User: My target is a phosphoribosylglycinamide formyltransferase from Actinomycetota, possibly just one domain of it, and my binder is a 117-residue nanobody.

Target: MLKIRQICLNFPETEERLNHGMPAFAVKNRSAFVFVQESKQRKNASIWFKALREVQEELIEQDPDRFFAPPYLGPAGWAGLRLDIDLDWSEVAQAMEEAWRLVAPKRAIKELDEATL

Starting nanobody: QLQLVESGGGLVQAGGSMRLSCAASGSSFFFKMGWHRQAPGKQRELVAAIGDDITKYDDSVKGRFTISRDNTKNTVYLQMNSLKVEDTAVYYCARVLIGLDAREVYWGQGTQVTVSS

Modelled complex:
Amino acid sequence: MLKIRQICLNFPETEERLNHGMPAFAVKNRSAFVFVQESKQRKNASIWFKALREVQEELIEQDPDRFFAPPYLGPAGWAGLRLDIDLDWSEVAQAMEEAWRLVAPKRAIKELDEATL
Amino acid sequence: QLQLVESGGGLVQAGGSMRLSCAASGSSFFFKMGWHRQAPGKQRELVAAIGDDITKYDDSVKGRFTISRDNTKNTVYLQMNSLKVEDTAVYYCARVLIGLDAREVYWGQGTQVTVSS
């Protein structure tokens, strides 16, 4: 949880929200791009992040042990990643940035590109 | 773990062409990448970078070099045309992430480009 927050809050115009007790990160005045899911029903922590359908399908096809289609959001192309495994934090950072780019305004994307190109 | 592998360097005559490749491993996500170069006795300098909606070139290579990407192979290319002796350098690909630290830079090992007159 702390590491996800550290990554996401470094993106332009990004804030933390609580959605019915579930932490989320969103672009200000726009939708969330990641939810942090922790549920007794699933018994494992995970993140659910916005993705394109083809990206979701590729992640699950290449590594179904780590990636899955989350409830409710899976039909919309979102992907899930289990947190109860050894994590590659560069991979998590890449996923968070790509999710953020799907919801961010062009000015924020340009700001990040200029700061990191 | 994210690793960057450059290829395509070597010896070329002035006026000639060469194509560099940078393949990223350990992730299926696309993100921005750049090419830098370092000539003997000089500081490493940005040559070209590609992001989501933007490409960027150093003035010394505009019109001669083209950066492109293949999202299906997670690979970025640098097409270098009309090569000059002053283009001689070690060429590095780099990927900048927003990671646990605000900016994390991942470098490849570099590939030598030598332009002979």
């Amino acid at each position: 949880m702390l590491k996800i927050r550290q990554i996401c809050l470094n993106f332009p115009e990004t804030e933390e929200r609580l959605n019915h007790g579930m932490p989320a990160f969103a672009v200000k005045n726009r939708s969330a791009f990641v939810f942090v899911q922790e549920s007794k029903q699933r018994k494992n922590a995970s993140i659910w992040f916005k993705a394109l359908r083809e990206v979701q399908e590729e992640l699950i096809e290449q590594d179904p042990d780590r990636f899955f289609a989350p409830p409710y959001l899976g039909p919309a192309g979102w992907a899930g990643l289990r947190l109860d495994i050894d994590l590659d934090w560069s991979e998590v950072a890449q996923a968070m940035e790509e999710a953020w780019r799907l919801v961010a305004p062009k000015r924020a994307i340009k700001e990040l590109d200029e700061a990191t190109l | 773990q994210l690793q960057l592998v450059e290829s395509g360097g070597g010896l070329v005559q002035a006026g000639g062409s060469m194509r560099l490749s940078c393949a990223a491993s350990g992730s299926s996500f696309f993100f921005k990448m750049g090419w830098h170069r370092q000539a003997p006795g000089k500081q490493r300098e940005l040559v070209a970078a590609i992001g989501d909606d933007i490409t960027k070139y150093d003035d010394s290579v505009k019109g001669r070099f083209t950066i492109s990407r293949d999202n299906t192979k997670n690979t970025v290319y640098l097409q270098m045309n009309s090569l000059k002796v002053e283009d001689t350098a070690v060429y590095y690909c780099a990927r900048v992430l927003i990671g646990l630290d605000a900016r994390e830079v991942y470098w490849g090992q570099g590939t030598q480009v030598t332009v002979s007159s």

What is the site like?

Model: It is mostly helical, combining the target's N-terminal stretch, a patch around L59 and much of the region from D88 to L117. The structures and binding outcomes here are all predictions, with no affinity measurements behind them. Numbering is sequential along each chain and follows no antibody scheme. Each candidate is built on and compared with the best design so far, the incumbent.

User: I need a binder at least as good as the incumbent. Does G99M clear that bar?

Model: Yes, it is predicted to roughly match it. G99 in CDR3 only grazes target I7, N10 and A93. Methionine reaches target W89 and S90, and binder R95 gains a salt bridge to E97, but binder L100 loses W89. The changes may cancel out, and the starting design stays.

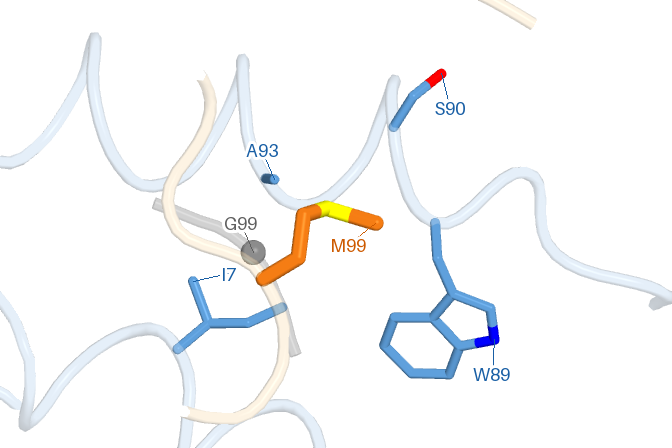
G99M is shown with the old residue in gray, the new one in orange, and target I7, W89, S90 and A93 in blue. In every panel, a dashed line is a polar contact in that particular model; some don't hold up in repeat predictions, and the text doesn't count them.

User: Weaker or stronger: the binder with S28D?

Model: Far weaker, by prediction. S28 in CDR1 brushes target E58, and the candidate has no reliable bound pose. Repulsion between aspartate and that glutamate is a plausible cause.

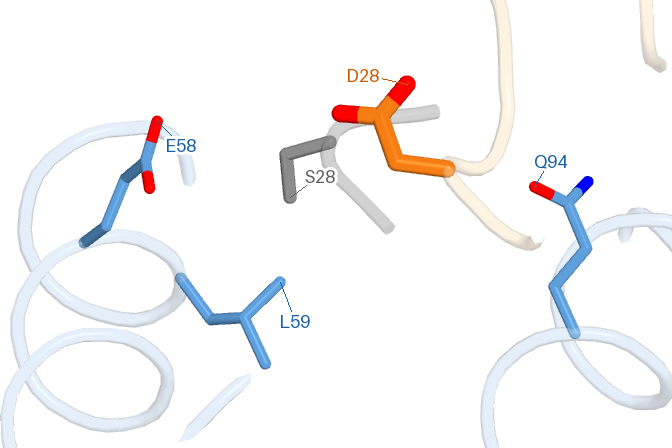
S28D is laid onto the earlier design's pose, beside target E58, L59 and Q94.

User: Tell me what I54H does to affinity for the target.

Model: It lowers the predicted affinity. I54 in CDR2 rests against target D113. The candidate cannot be placed with confidence, so I can only infer that a flat, polar ring substitutes poorly for a branched hydrocarbon.

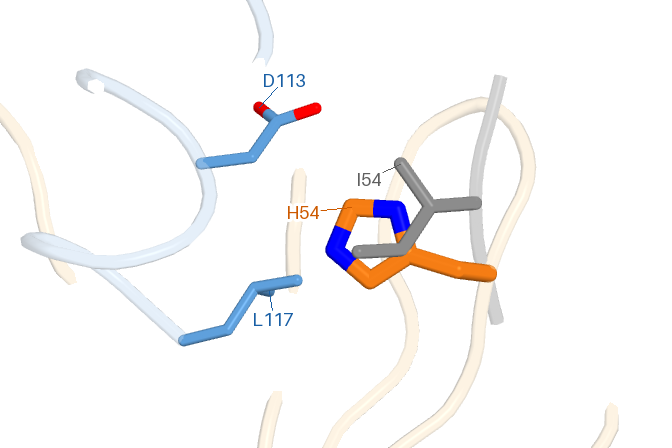
I54H is shown with target D113 and L117.

User: Quick question: does R103Q make the binder bind better?

Model: No, it is expected to bind worse. R103 in CDR3 lies against target T116. Glutamine is shorter and uncharged, which may matter near the target's acidic C-terminal stretch, but its placement is uncertain.

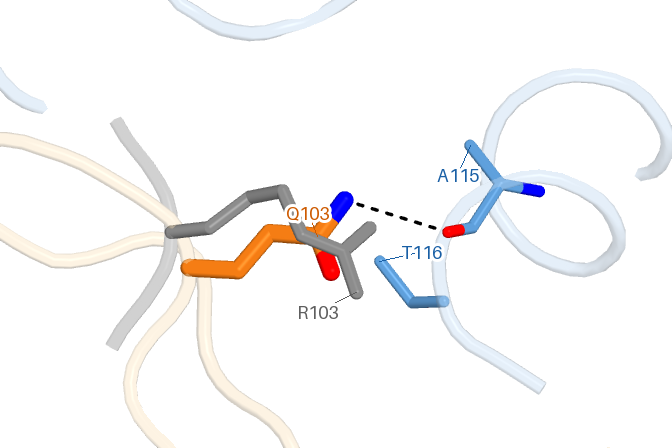
R103Q appears beside target A115 and T116.

User: Is F30G worth synthesizing if my goal is tighter binding?

Model: Yes, likely worth it, as predicted binding improves. This CDR1 position hardly meets target E98 with either residue, so the contacts do not explain the gain. Glycine may let the loop settle more comfortably. The F30G candidate becomes the incumbent.

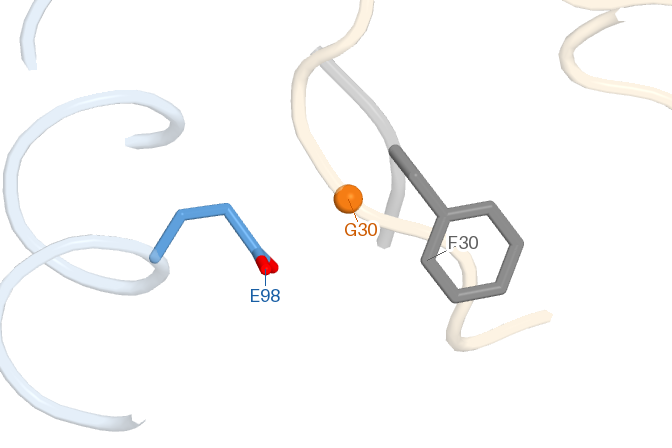
F30G is shown near target E98.

User: How would binding shift if the binder took on K32Y?

Model: It is predicted to weaken sharply. K32 in CDR1 forms a salt bridge with target E97, hydrogen bonds to T116 and touches D113 and L117, though it sits near the like-charged R101. Tyrosine yields no dependable pose. Losing the charge pair while adding a bulky ring probably outweighs any relief from repulsion.

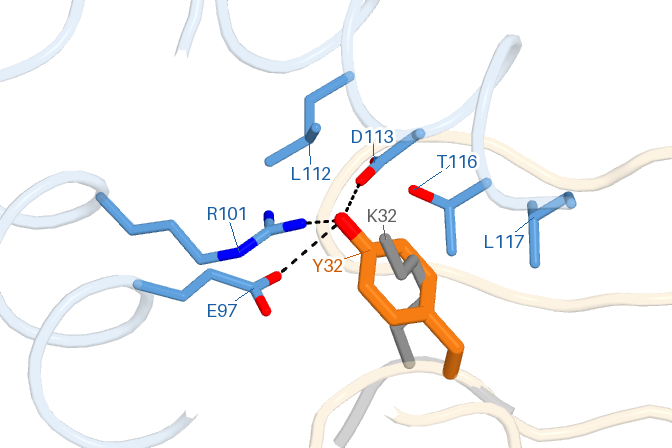
K32Y is shown among target E97, R101, D113, T116 and L117.

User: I need to at least match the incumbent. Does L97I manage that?

Model: Yes, and it is predicted to surpass it. Leucine at this CDR3 position contacts target S90 and Q94, while isoleucine keeps only Q94. Nearby, however, binder L100 gains packing and a backbone hydrogen bond with target Q6. Branching closer to the backbone may seat the loop better. The incumbent is now F30G/L97I.

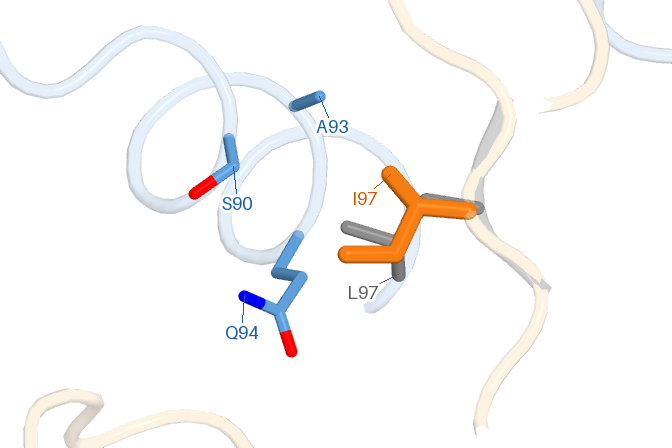
L97I appears with target S90, A93 and Q94.

User: Weaker or stronger with K32V?

Model: Weaker, in the prediction. Valine touches target D113, T116 and L117, but gives up lysine's salt bridge to E97 and hydrogen bond to T116. Elsewhere in CDR1, G30 and F31 gain contacts while S27 and F29 lose some. Both replacements of K32 remove its charge, which suggests that packing cannot stand in for it.

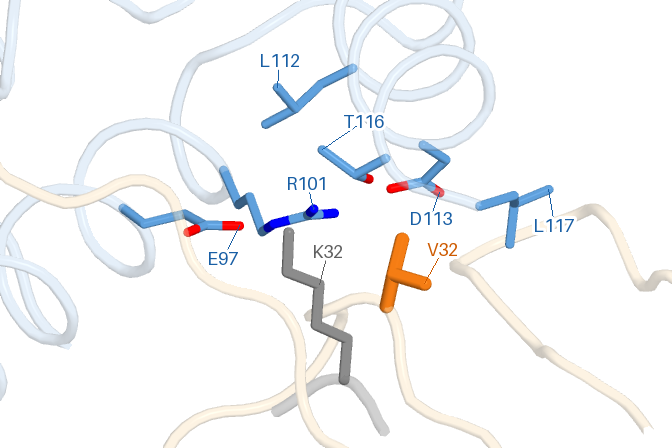
K32V is shown among target E97, R101, D113, T116 and L117.

User: Tell me what F29W does to affinity.

Model: It lowers the computed affinity. F29 in CDR1 sits in a largely hydrophobic pocket formed by target F49, L59, F67, E91, Q94 and A95. Tryptophan adds E98 but loses F49, F67 and E91, and binder S27 loses its hydrogen bond to Q94. The larger ring seems unable to sit as deeply, and extra packing by binder I54 and I97 apparently does not compensate.

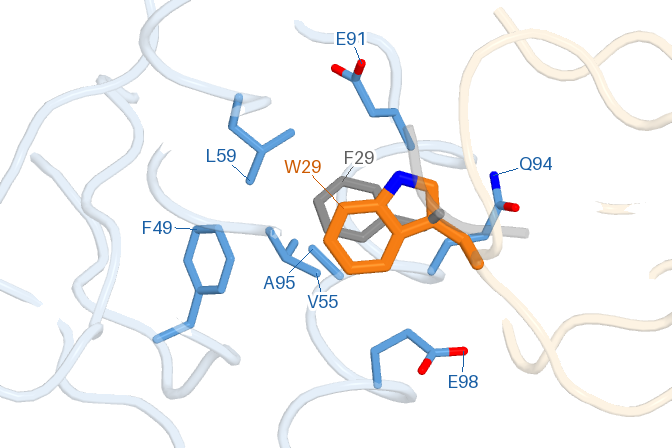
F29W is shown with target F49, L59, E91, Q94, A95 and E98.

User: Quick question: does L100F improve binding?

Model: No, modelled binding is worse. L100 in CDR3 nestles against target K3, Q6, I7 and W89. Phenylalanine keeps the others but loses Q6, including the backbone hydrogen bond. The rigid ring may nudge the loop away, a cost that a new salt bridge from binder D53 to target K106 does not appear to repay.

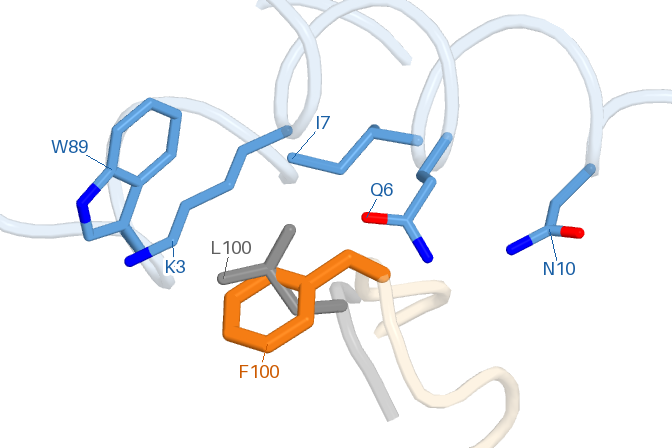
L100F appears among target K3, Q6, I7, N10 and W89.

User: Is G99S worth making for tighter binding?

Model: No, it is predicted to bind worse. Where glycine only skims target I7, N10 and A93, serine makes a backbone hydrogen bond to N10, so the contacts leave the loss unexplained. Simple crowding is doubtful too, since the larger methionine is tolerated in the starting design.

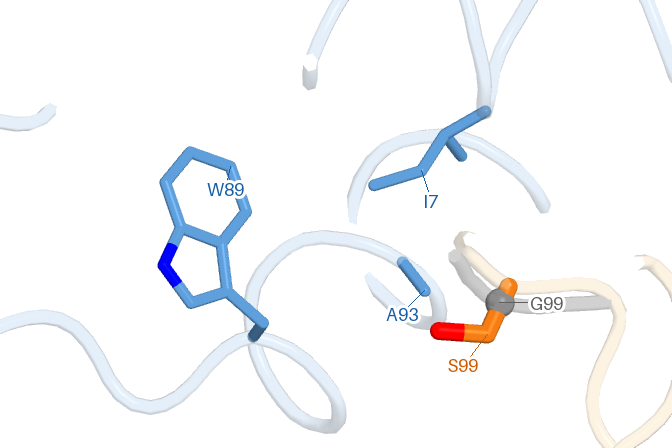
G99S is shown with target I7, W89 and A93.

User: How would binding shift with I98R?

Model: It is expected to weaken greatly. I98 in CDR3 fits against target N10, F11, L112 and T116, spanning the two ends of the target chain. With arginine, no convincing pose emerges. A long, charged side chain probably cannot be accommodated against the nonpolar F11 and L112.

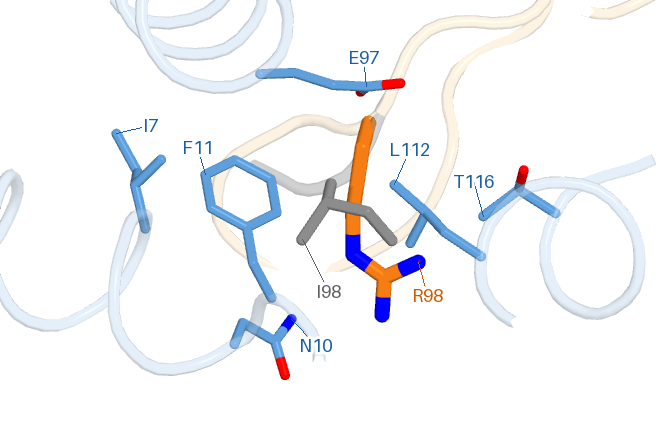
I98R is shown among target I7, N10, F11, E97, L112 and T116.

User: I need something no worse than the incumbent. Does D53Y qualify?

Model: Yes, its predicted binding is about equal. D53 in CDR2 scarcely reaches target K106 and D113. Tyrosine lies along K106, I109 and K110 and makes a backbone hydrogen bond to D113, while binder I54 adds target E114 and L117. The extra contact brings no clear benefit, perhaps because this surface is exposed, so the mutation is not carried forward.

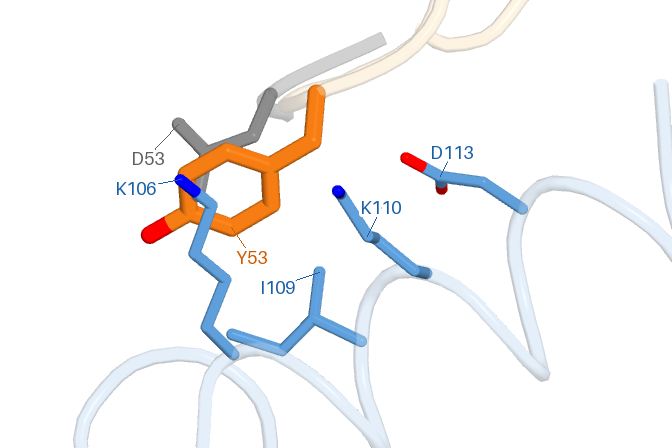
D53Y appears beside target K106, I109, K110 and D113.

User: Weaker or stronger: the I54G candidate?

Model: Much weaker, by prediction. Glycine removes the side chain that leans on target D113, and the complex has no trustworthy pose. Taken with I54H, this suggests that the position needs aliphatic bulk, for packing or for holding CDR2 in shape.

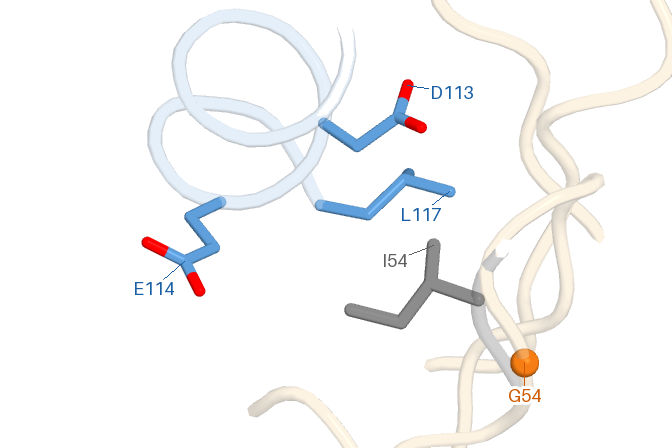
I54G is shown with target D113, E114 and L117.

User: Tell me what S28F does to affinity.

Model: It raises the predicted affinity. Serine makes only glancing contact with target L59, whereas phenylalanine settles against L59, E91, Q94 and A95. Binder F29 loses target F49 and L59, and binder S27 loses its hydrogen bond to Q94, so the new ring seems to take over much of its neighbour's pocket. Farther away, binder I54 gains target E114, I97 gains S90, and R103 hydrogen bonds to the T116 backbone. The benefit may therefore reflect a better overall fit. S28F joins the incumbent.

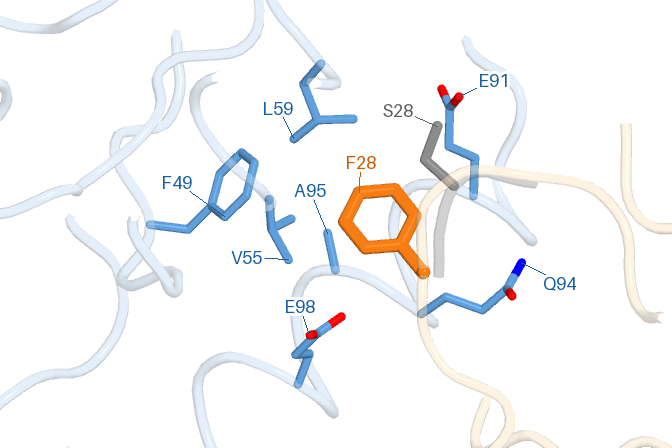
S28F is shown with target F49, L59, E91, Q94, A95 and E98.

User: Quick question: does I54V make it bind better?

Model: No, computed binding stays about the same. Valine keeps isoleucine's contacts with target D113, E114 and L117, although binder D52 now lies near the like-charged D113. A smaller branched hydrocarbon seems sufficient, and the incumbent stays.

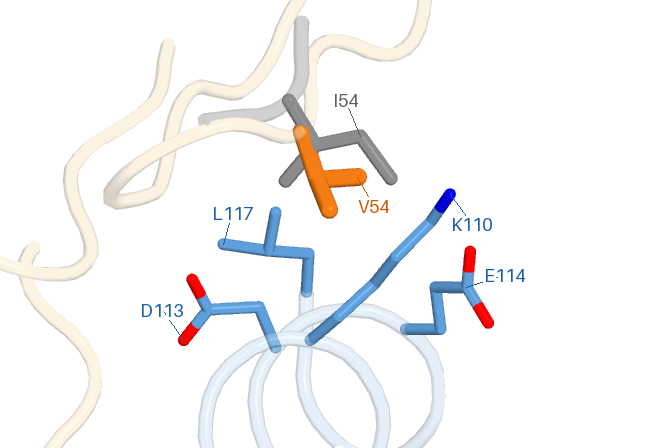
I54V appears with target K110, D113, E114 and L117.

User: Which design ranks highest overall?

Model: The one carrying S28F/F30G/L97I, which is predicted to bind far better than the start and has a confidently modelled interface.

Its sequence: QLQLVESGGGLVQAGGSMRLSCAASGSFFGFKMGWHRQAPGKQRELVAAIGDDITKYDDSVKGRFTISRDNTKNTVYLQMNSLKVEDTAVYYCARVIIGLDAREVYWGQGTQVTVSS

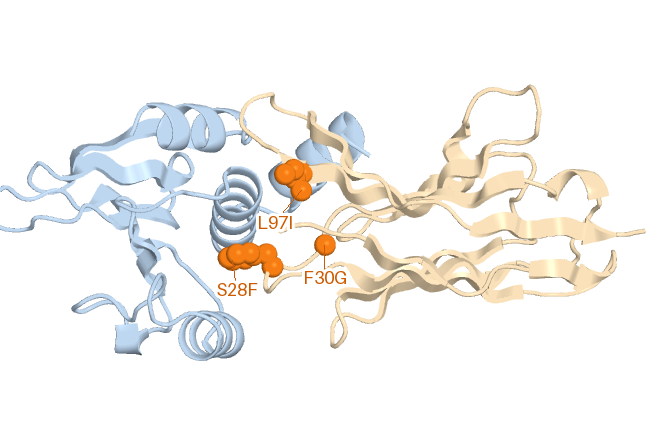
The whole final complex is shown with the target in pale blue, the binder in pale orange and the side chains that differ from the start as orange spheres.

User: What does this target want from a binder?

Model: In CDR1, the predictions favor a phenylalanine against target L59, Q94 and A95, supplied by F28 in the best design. They also favor glycine at 30, and lysine at 32 to pair with target E97 and hydrogen bond to T116. In CDR2, they favor isoleucine or valine at 54, against target D113, E114 and L117.

In CDR3, they favor isoleucine at 97 beside target Q94, isoleucine at 98 on target F11 and L112, and leucine at 100, where it packs against target I7 and W89 while its backbone bonds to Q6. Arginine is preferred at 103, alongside target T116.

They disfavor aspartate at 28, arginine at 98, tyrosine or valine at 32, histidine or glycine at 54, serine at 99 and glutamine at 103. Added bulk alone is a poor guide: tryptophan at 29 and phenylalanine at 100 lower predicted binding, while tyrosine at 53 and methionine at 99 leave it about the same.